Target, an antibiotic biosynthesis monooxygenase from Alphaproteobacteria: MIDRALFVRIEAKEGKEDEVEEFLRKALADVNEEEGTINWYAVKFGSRDFAIFDTFGSEKDRLAHLAGKVGRALIAHTPTLLHGIPKIEHAEVLASK

Starting minibinder, 93 residues: SKREKYEEEIRELRKKAKELLKRASPEEREEIRELFDLFFDIIDDLEDYLYGDDDDDDGDDDDDDDTLEYKLNEMFDMMEELIRYREKKIERQ

A model of the two together, with the target as the first chain:
């Protein structure tokens, strides 16, 4: 059952927009290796605003993703690529198709 | 116990982060604090899941708990690297 999610908002530093986009595009390969990550969407809203919405079947799978390669890489690249830190929100999935 | 060892490692990392913040410039201090707080929140969630209340939330936690324990250790290693990176940056200022 899909019932857990993360909503992560990301703002790129000025001049780092393409690098953040490339990071997100490349992350798909690592996310595909995560059995517990059911849906994963990386989206762009404007020149520097991005978000990730992803879903899980358990709290354990959500933690495993958050502490996984992509999560760790996002945190590690924060000082060089991001304006501020990622804004991470835990959520319940009320409905999905 | 493993929990006591991890809590001691977390305590040592928090001490190192605190010392780094004392050395950081005022402009960088808040950024460093926010990043480290995010990182420690994830570590705390991992520890709480693995070693929280005495009540196990399922009976087959060996393999999956080992995987999460591995990730906890990777978070420790990354935090050490982030602290070292920031220490070198401060020394060069």
């Amino acid at each position: 059952m899909i019932d857990r999610a993360l909503f992560v908002r990301i703002e790129a530093k000025e001049g780092k927009e393409d690098e953040v986009e490339e990071f997100l595009r490349k992350a798909l390969a690592d996310v595909n290796e995560e059995e517990g990550t059911i849906n994963w969407y990386a989206v762009k809203f404007g020149s520097r605003d991005f978000a990730i919405f992803d879903t899980f079947g358990s709290e354990k799978d959500r933690l495993a993703h958050l502490a996984g390669k992509v999560g760790r890489a996002l945190i590690a690249h924060t000082p060089t690529l991001l304006h501020g830190i990622p804004k991470i929100e835990h959520a319940e999935v009320l409905a999905s198709k | 116990s493993k929990r006591e060892k991890y809590e001691e490692e977390i305590r040592e990392l928090r001490k190192k982060a605190k010392e780094l913040l004392k050395r950081a410039s005022p402009e960088e201090r808040e950024e460093i604090r926010e990043l480290f707080d995010l990182f420690f929140d994830i570590i705390d969630d991992l520890e709480d899941y693995l070693y929280g209340d005495d009540d196990d939330d399922d009976g087959d936690d060996d393999d999956d708990d080992d995987t999460l324990e591995y990730k906890l250790n990777e978070m420790f290693d990354m935090m050490e690297e982030l602290i070292r990176y920031r220490e070198k940056k401060i020394e060069r200022q």

The site was a largely helical patch of the target running from K60 to P79, plus the nearby stretch from G84 to I88. It offered mostly nonpolar surface, such as L63, A64, A67, I75 and I85, along with the positive charges of K60 and R72. The binder covered it with its second and third helices. All structures and binding effects here were computed, and none were measured.

The first mutant was L46→V, shortening a leucine in the binder's second helix that rested on target A67. It was predicted to be neutral and was not kept. Valine only grazed target L63 and A67, so close packing here seemed to matter little.

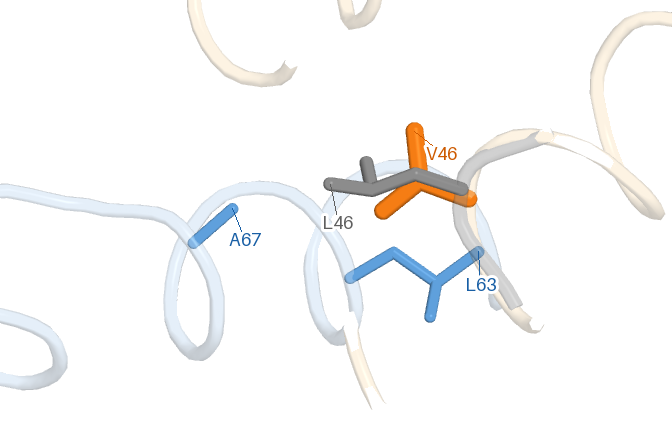
L46→V beside target L63 and A67, with the old side chain gray, the new one orange and target residues blue. Here and below, any dashes link polar atoms that lie close in one sampled model; the discussion ignores those that don't recur across predictions.

M75→L replaced a third-helix methionine lying against target A67 and R72. Computed binding went down, and the mutant could not be placed reliably on the target. Leucine is also hydrophobic, but its shorter, branched shape may have suited this spot less well than flexible methionine.

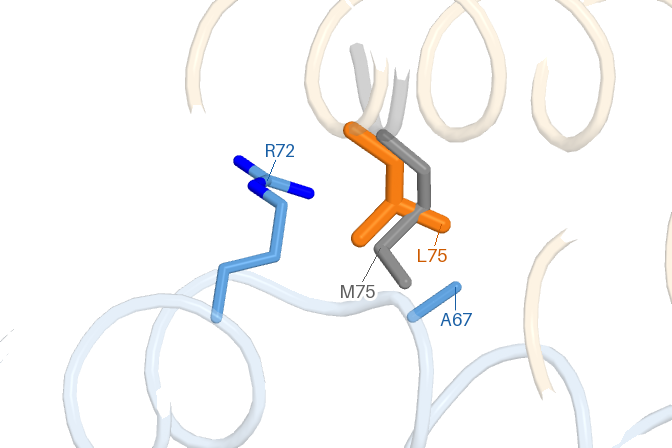
M75→L with target A67 and R72.

One turn back along that helix came K71→I. The lysine touched target A64 and A67, with its charge near the similarly positive R72. Predicted affinity decreased. Isoleucine kept both alanine contacts and removed the like charge, so the contacts did not explain the loss. A hydrophobic, beta-branched residue may have been poorly suited to a position beside a charged group.

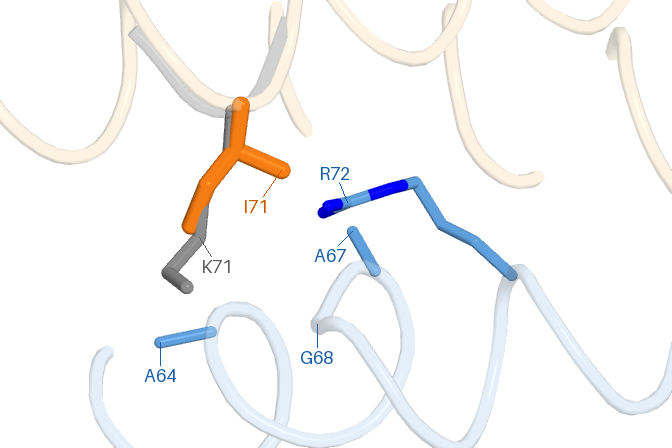
K71→I near target A64, A67, G68 and R72.

I42→L + K71→I paired that lysine replacement with a change to a second-helix isoleucine that brushed target L66, A67 and I75. This mutant ranked far worse and gave no dependable binding mode. The drop exceeded that of K71→I alone, suggesting that I42→L added harm, at least in this combination.

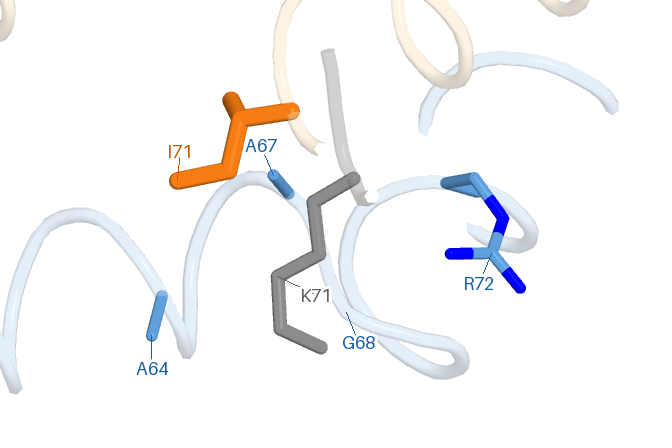
K71→I from the double mutant, with target A64, A67, G68 and R72.

Still on the starting design, L35→M + E47→F changed two second-helix residues. L35 sat against target T78, P79 and I85, while E47 had no consistent partner. Predicted affinity rose sharply, and this became the best design so far. Methionine left target I85, kept T78 and P79, and reached I75 and A76. Binder F39 gained packing on target R72 and A76, and binder E31 formed a salt bridge with target K13, although binder K71 lost target A64. F47 made no lasting contact, which made better nonpolar packing around M35 the more obvious explanation, but neither mutation was tested alone.

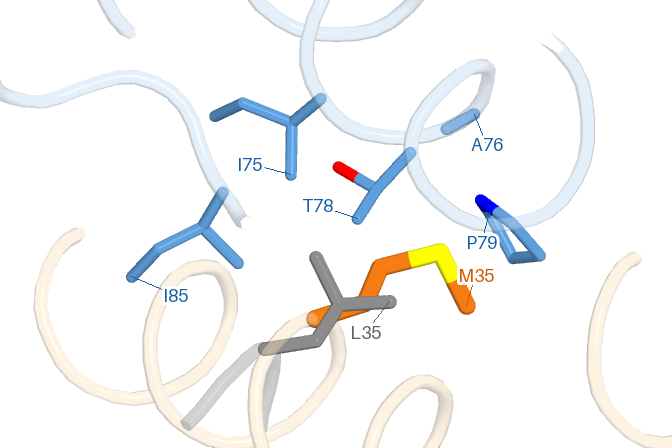
L35→M among target I75, A76, T78, P79 and I85.

On this new background, L68→Q put an amide in place of a third-helix leucine that contacted target K60 and A64. Computed binding fell steeply, with no reliable placement of the binder. Leucine had probably supplied useful hydrophobic cover for the alanine and the lysine's carbon chain, which glutamine could not match.

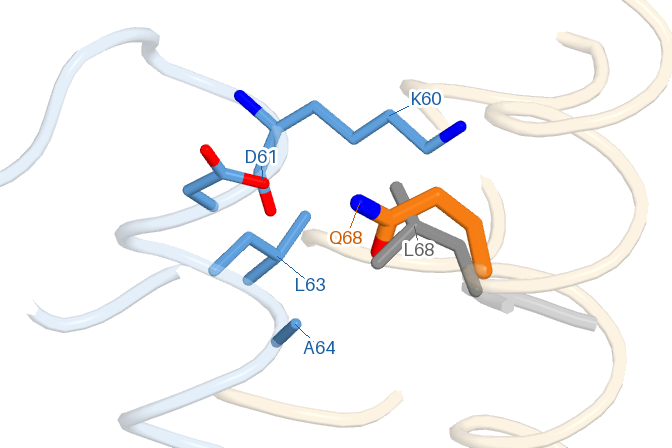
L68→Q overlaid on the earlier design's pose, with target K60, D61, L63 and A64.

M35→Q revisited the methionine nestled against target I75, A76, T78 and P79. It was predicted to be deleterious. Glutamine hydrogen-bonded to the backbone of target I75 and A76 but gave up the packing. Binder E31 also lost its salt bridge and binder L38 lost target I88, while binder K71 regained target A64. The hydrogen bonds apparently did not repay the cost of putting an amide on a nonpolar patch.

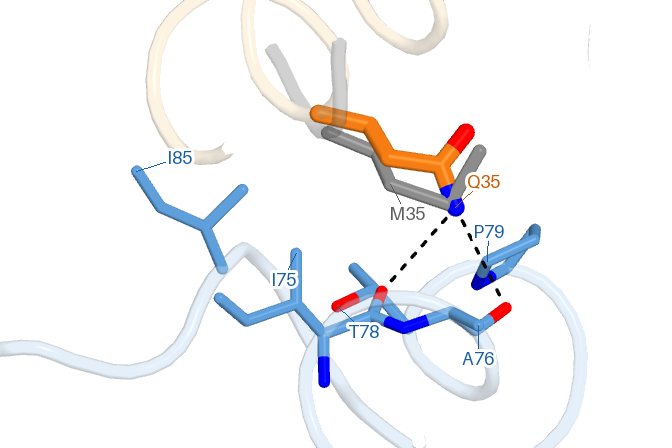
M35→Q with target I75, A76, T78, P79 and I85.

E31→P removed the second-helix glutamate that paired with target K13. Predicted affinity held about level, and the mutation was not adopted. Proline leaned on target P79 instead. Either the salt bridge was worth little, as exposed ones often are, or the new contact made up for it.

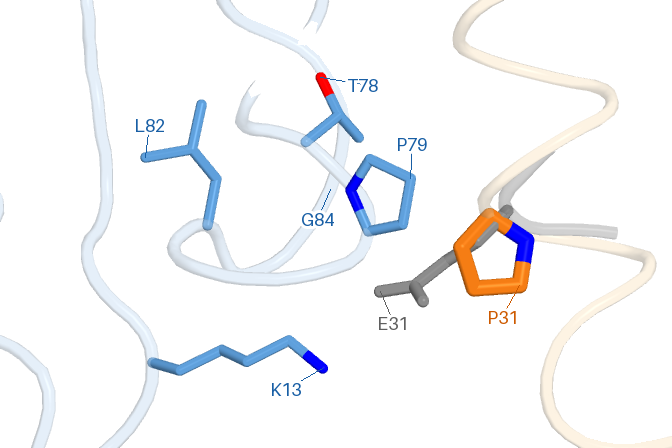
E31→P near target K13, T78, P79, L82 and G84.

Next came F39→M + L46→Y, both in the second helix. F39 lay across target R72, I75 and A76, and L46 now touched target L63 and A67. The pair ranked much worse, and its position on the target was uncertain. Losing a flat ring at 39 or crowding 46 with a bulky one could each have been responsible.

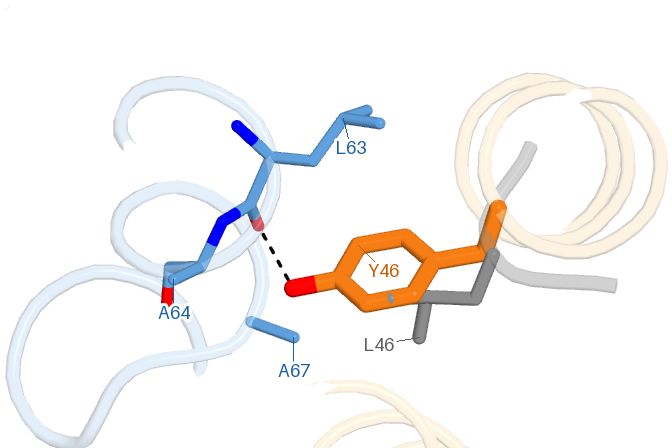
L46→Y with target L63, A64 and A67.

M75→D placed a short acid where methionine met target A67 and R72. Predicted affinity decreased greatly. Aspartate did form a salt bridge with R72, and binder K71 and L82 picked up target A64 and A76, respectively, but the methionine's packing was gone. Together with the leucine result, this suggested that the position needed a long, pliable nonpolar chain more than a complementary charge.

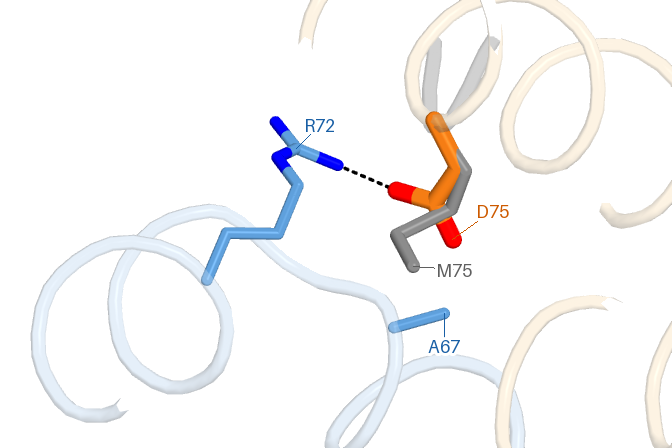
M75→D beside target A67 and R72.

T67→Y enlarged a third-helix threonine that had no regular contact with the target. The ranking hardly moved, so threonine stayed. Tyrosine reached target A64, but binder L46 and K71 both lost target A67, and K71 moved away from the charge of target R72. The gains and losses may have cancelled.

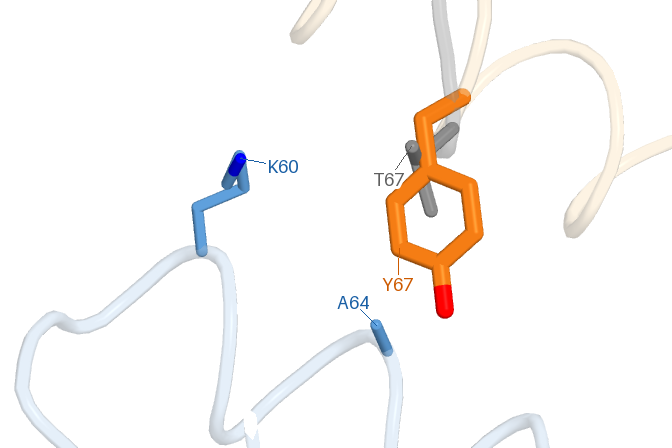
T67→Y with target K60 and A64.

F39→Y added just a hydroxyl to the ring resting on target R72, I75 and A76. Computed binding went down by a large margin. Tyrosine kept that packing and hydrogen-bonded to the backbone of R72 and A76, while the salt bridge from binder E31 disappeared. Since E31→P had lost that bridge without penalty, the contacts offered little explanation. Burying the hydroxyl may have cost more than its bonds returned.

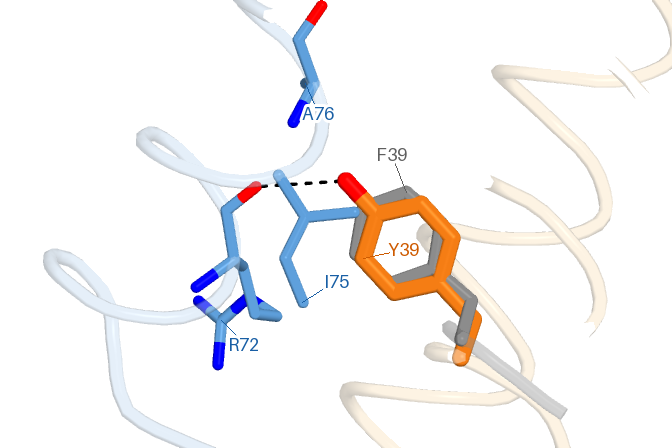
F39→Y against target R72, I75 and A76.

L46→R + M75→Q made two hydrophobic residues polar: the leucine on target L63 and A67, and the methionine on target A67 and R72. The combination was predicted to be strongly deleterious. The binder settled in a different pose, with R46 hydrogen-bonding to the backbone of target A76, and Q75 bonding to the backbone of target I75 and touching P79. Losing nonpolar cover around target A67 probably undermined the original arrangement, though the two effects could not be separated.

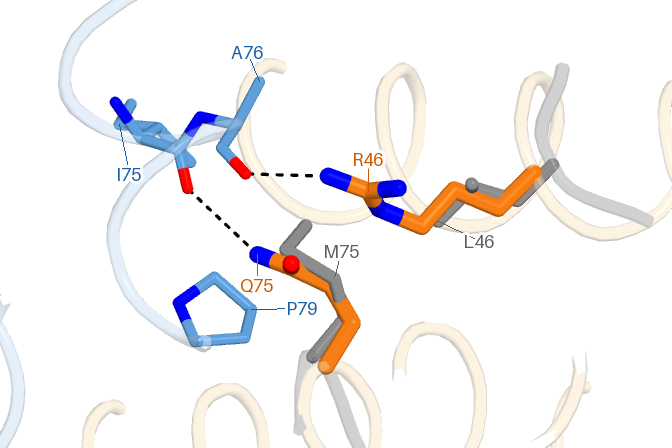
L46→R + M75→Q with target I75, A76 and P79, the old binder overlaid on the mutant's pose.

Y49→F took the hydroxyl off a second-helix tyrosine leaning on target K60. There was no appreciable change in predicted affinity, and tyrosine was retained. Phenylalanine made the same contact, suggesting that the hydroxyl contributed little.

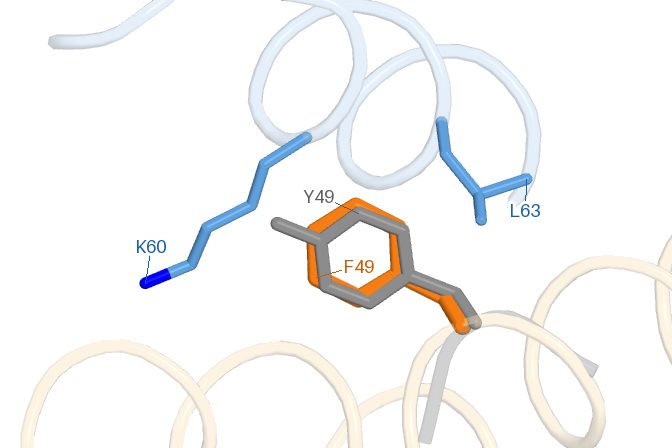
Y49→F near target K60 and L63.

E31→I returned to the glutamate paired with target K13. Predicted affinity increased, making this the best design so far. Isoleucine gave up the salt bridge and packed against target T78 and G84, likely extending the nonpolar patch beside binder M35. Proline had touched a different spot without a predicted gain, so where the side chain reached seemed to matter.

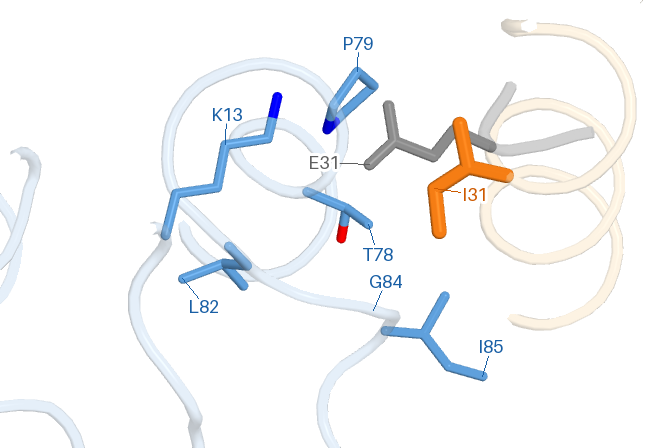
E31→I among target K13, T78, P79, L82, G84 and I85.

With I31 in place, D65→N neutralized a third-helix aspartate that only skimmed target K60. Computed binding was essentially unchanged, and the mutation was dropped. Asparagine stayed just as peripheral, so the charge probably added little. Binder E34 and K71 lost their contacts with target I85 and A67, respectively, at no evident cost.

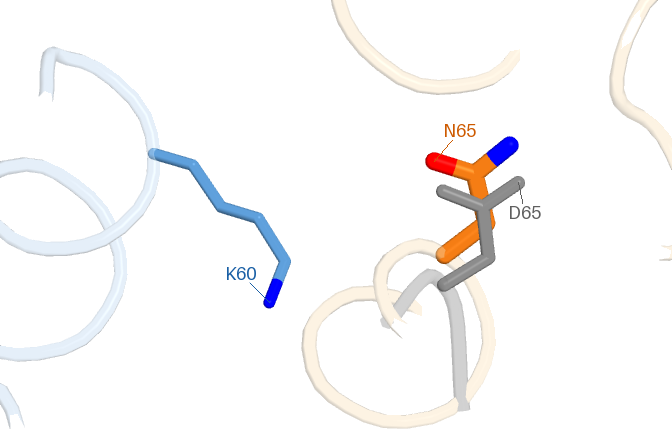
D65→N beside target K60.

K71→N changed the lysine that lay on target A67, close to the charge of target R72. It ranked about the same and was not carried forward. Asparagine kept the A67 contact and hydrogen-bonded to R72 and the backbone of target A64. Binder L68 and L82 gained packing, but binder E34 and F39 lost some, and binder D64 lost a backbone hydrogen bond to target K60. These shifts may have balanced out. Considering the earlier isoleucine, this position seemed more tolerant of polar residues.

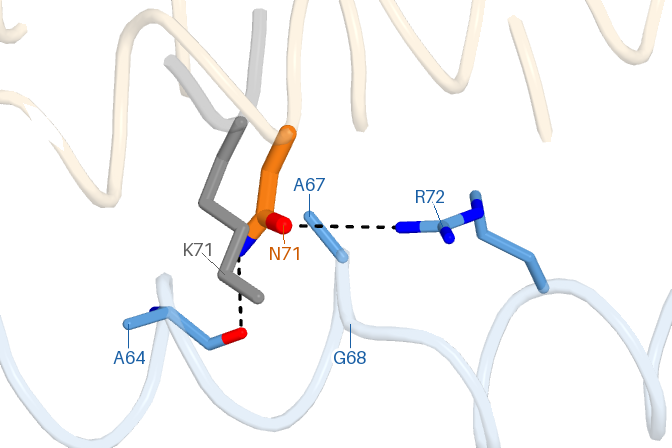
K71→N with target A64, A67, G68 and R72.

The overall best design was L35→M + E47→F + E31→I, which ranked far better than the start and had a confidently predicted interface.

Final sequence: SKREKYEEEIRELRKKAKELLKRASPEEREIIREMFDLFFDIIDDLFDYLYGDDDDDDGDDDDDDDTLEYKLNEMFDMMEELIRYREKKIERQ

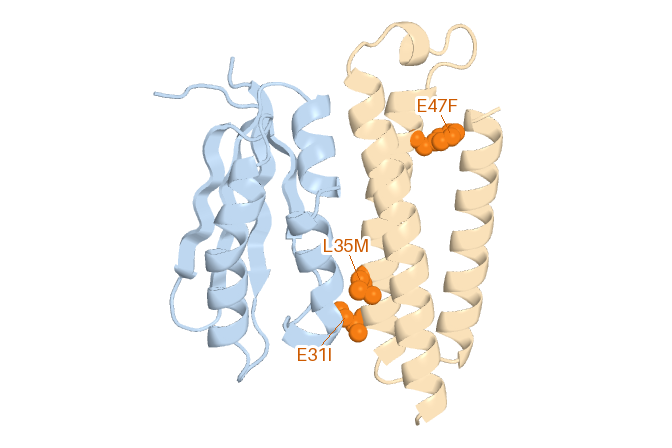
The final complex, with the target pale blue, the binder pale orange and side chains that differ from the start as orange spheres.

For this target, the predictions favored well-fitted nonpolar side chains. On the binder's second helix, that meant isoleucine at 31 against target T78 and G84, methionine at 35 against target I75, A76 and P79, and phenylalanine at 39 across target R72, I75 and A76. Binder L38 and I42 filled out that face, while 46 accepted leucine or valine and 49 accepted tyrosine or phenylalanine. On the third helix, the predictions favored leucine at 68 over target K60 and A64, methionine at 75 over target A67 and R72, and lysine or asparagine over isoleucine at 71. Binder D64 and E74 formed salt bridges with target K60 and R72, though neither was varied.

The main things the predictions argued against were polar groups at binder positions 35, 39, 68 and 75, even when they made a new hydrogen bond or salt bridge, and swapping the methionine at 75 for leucine.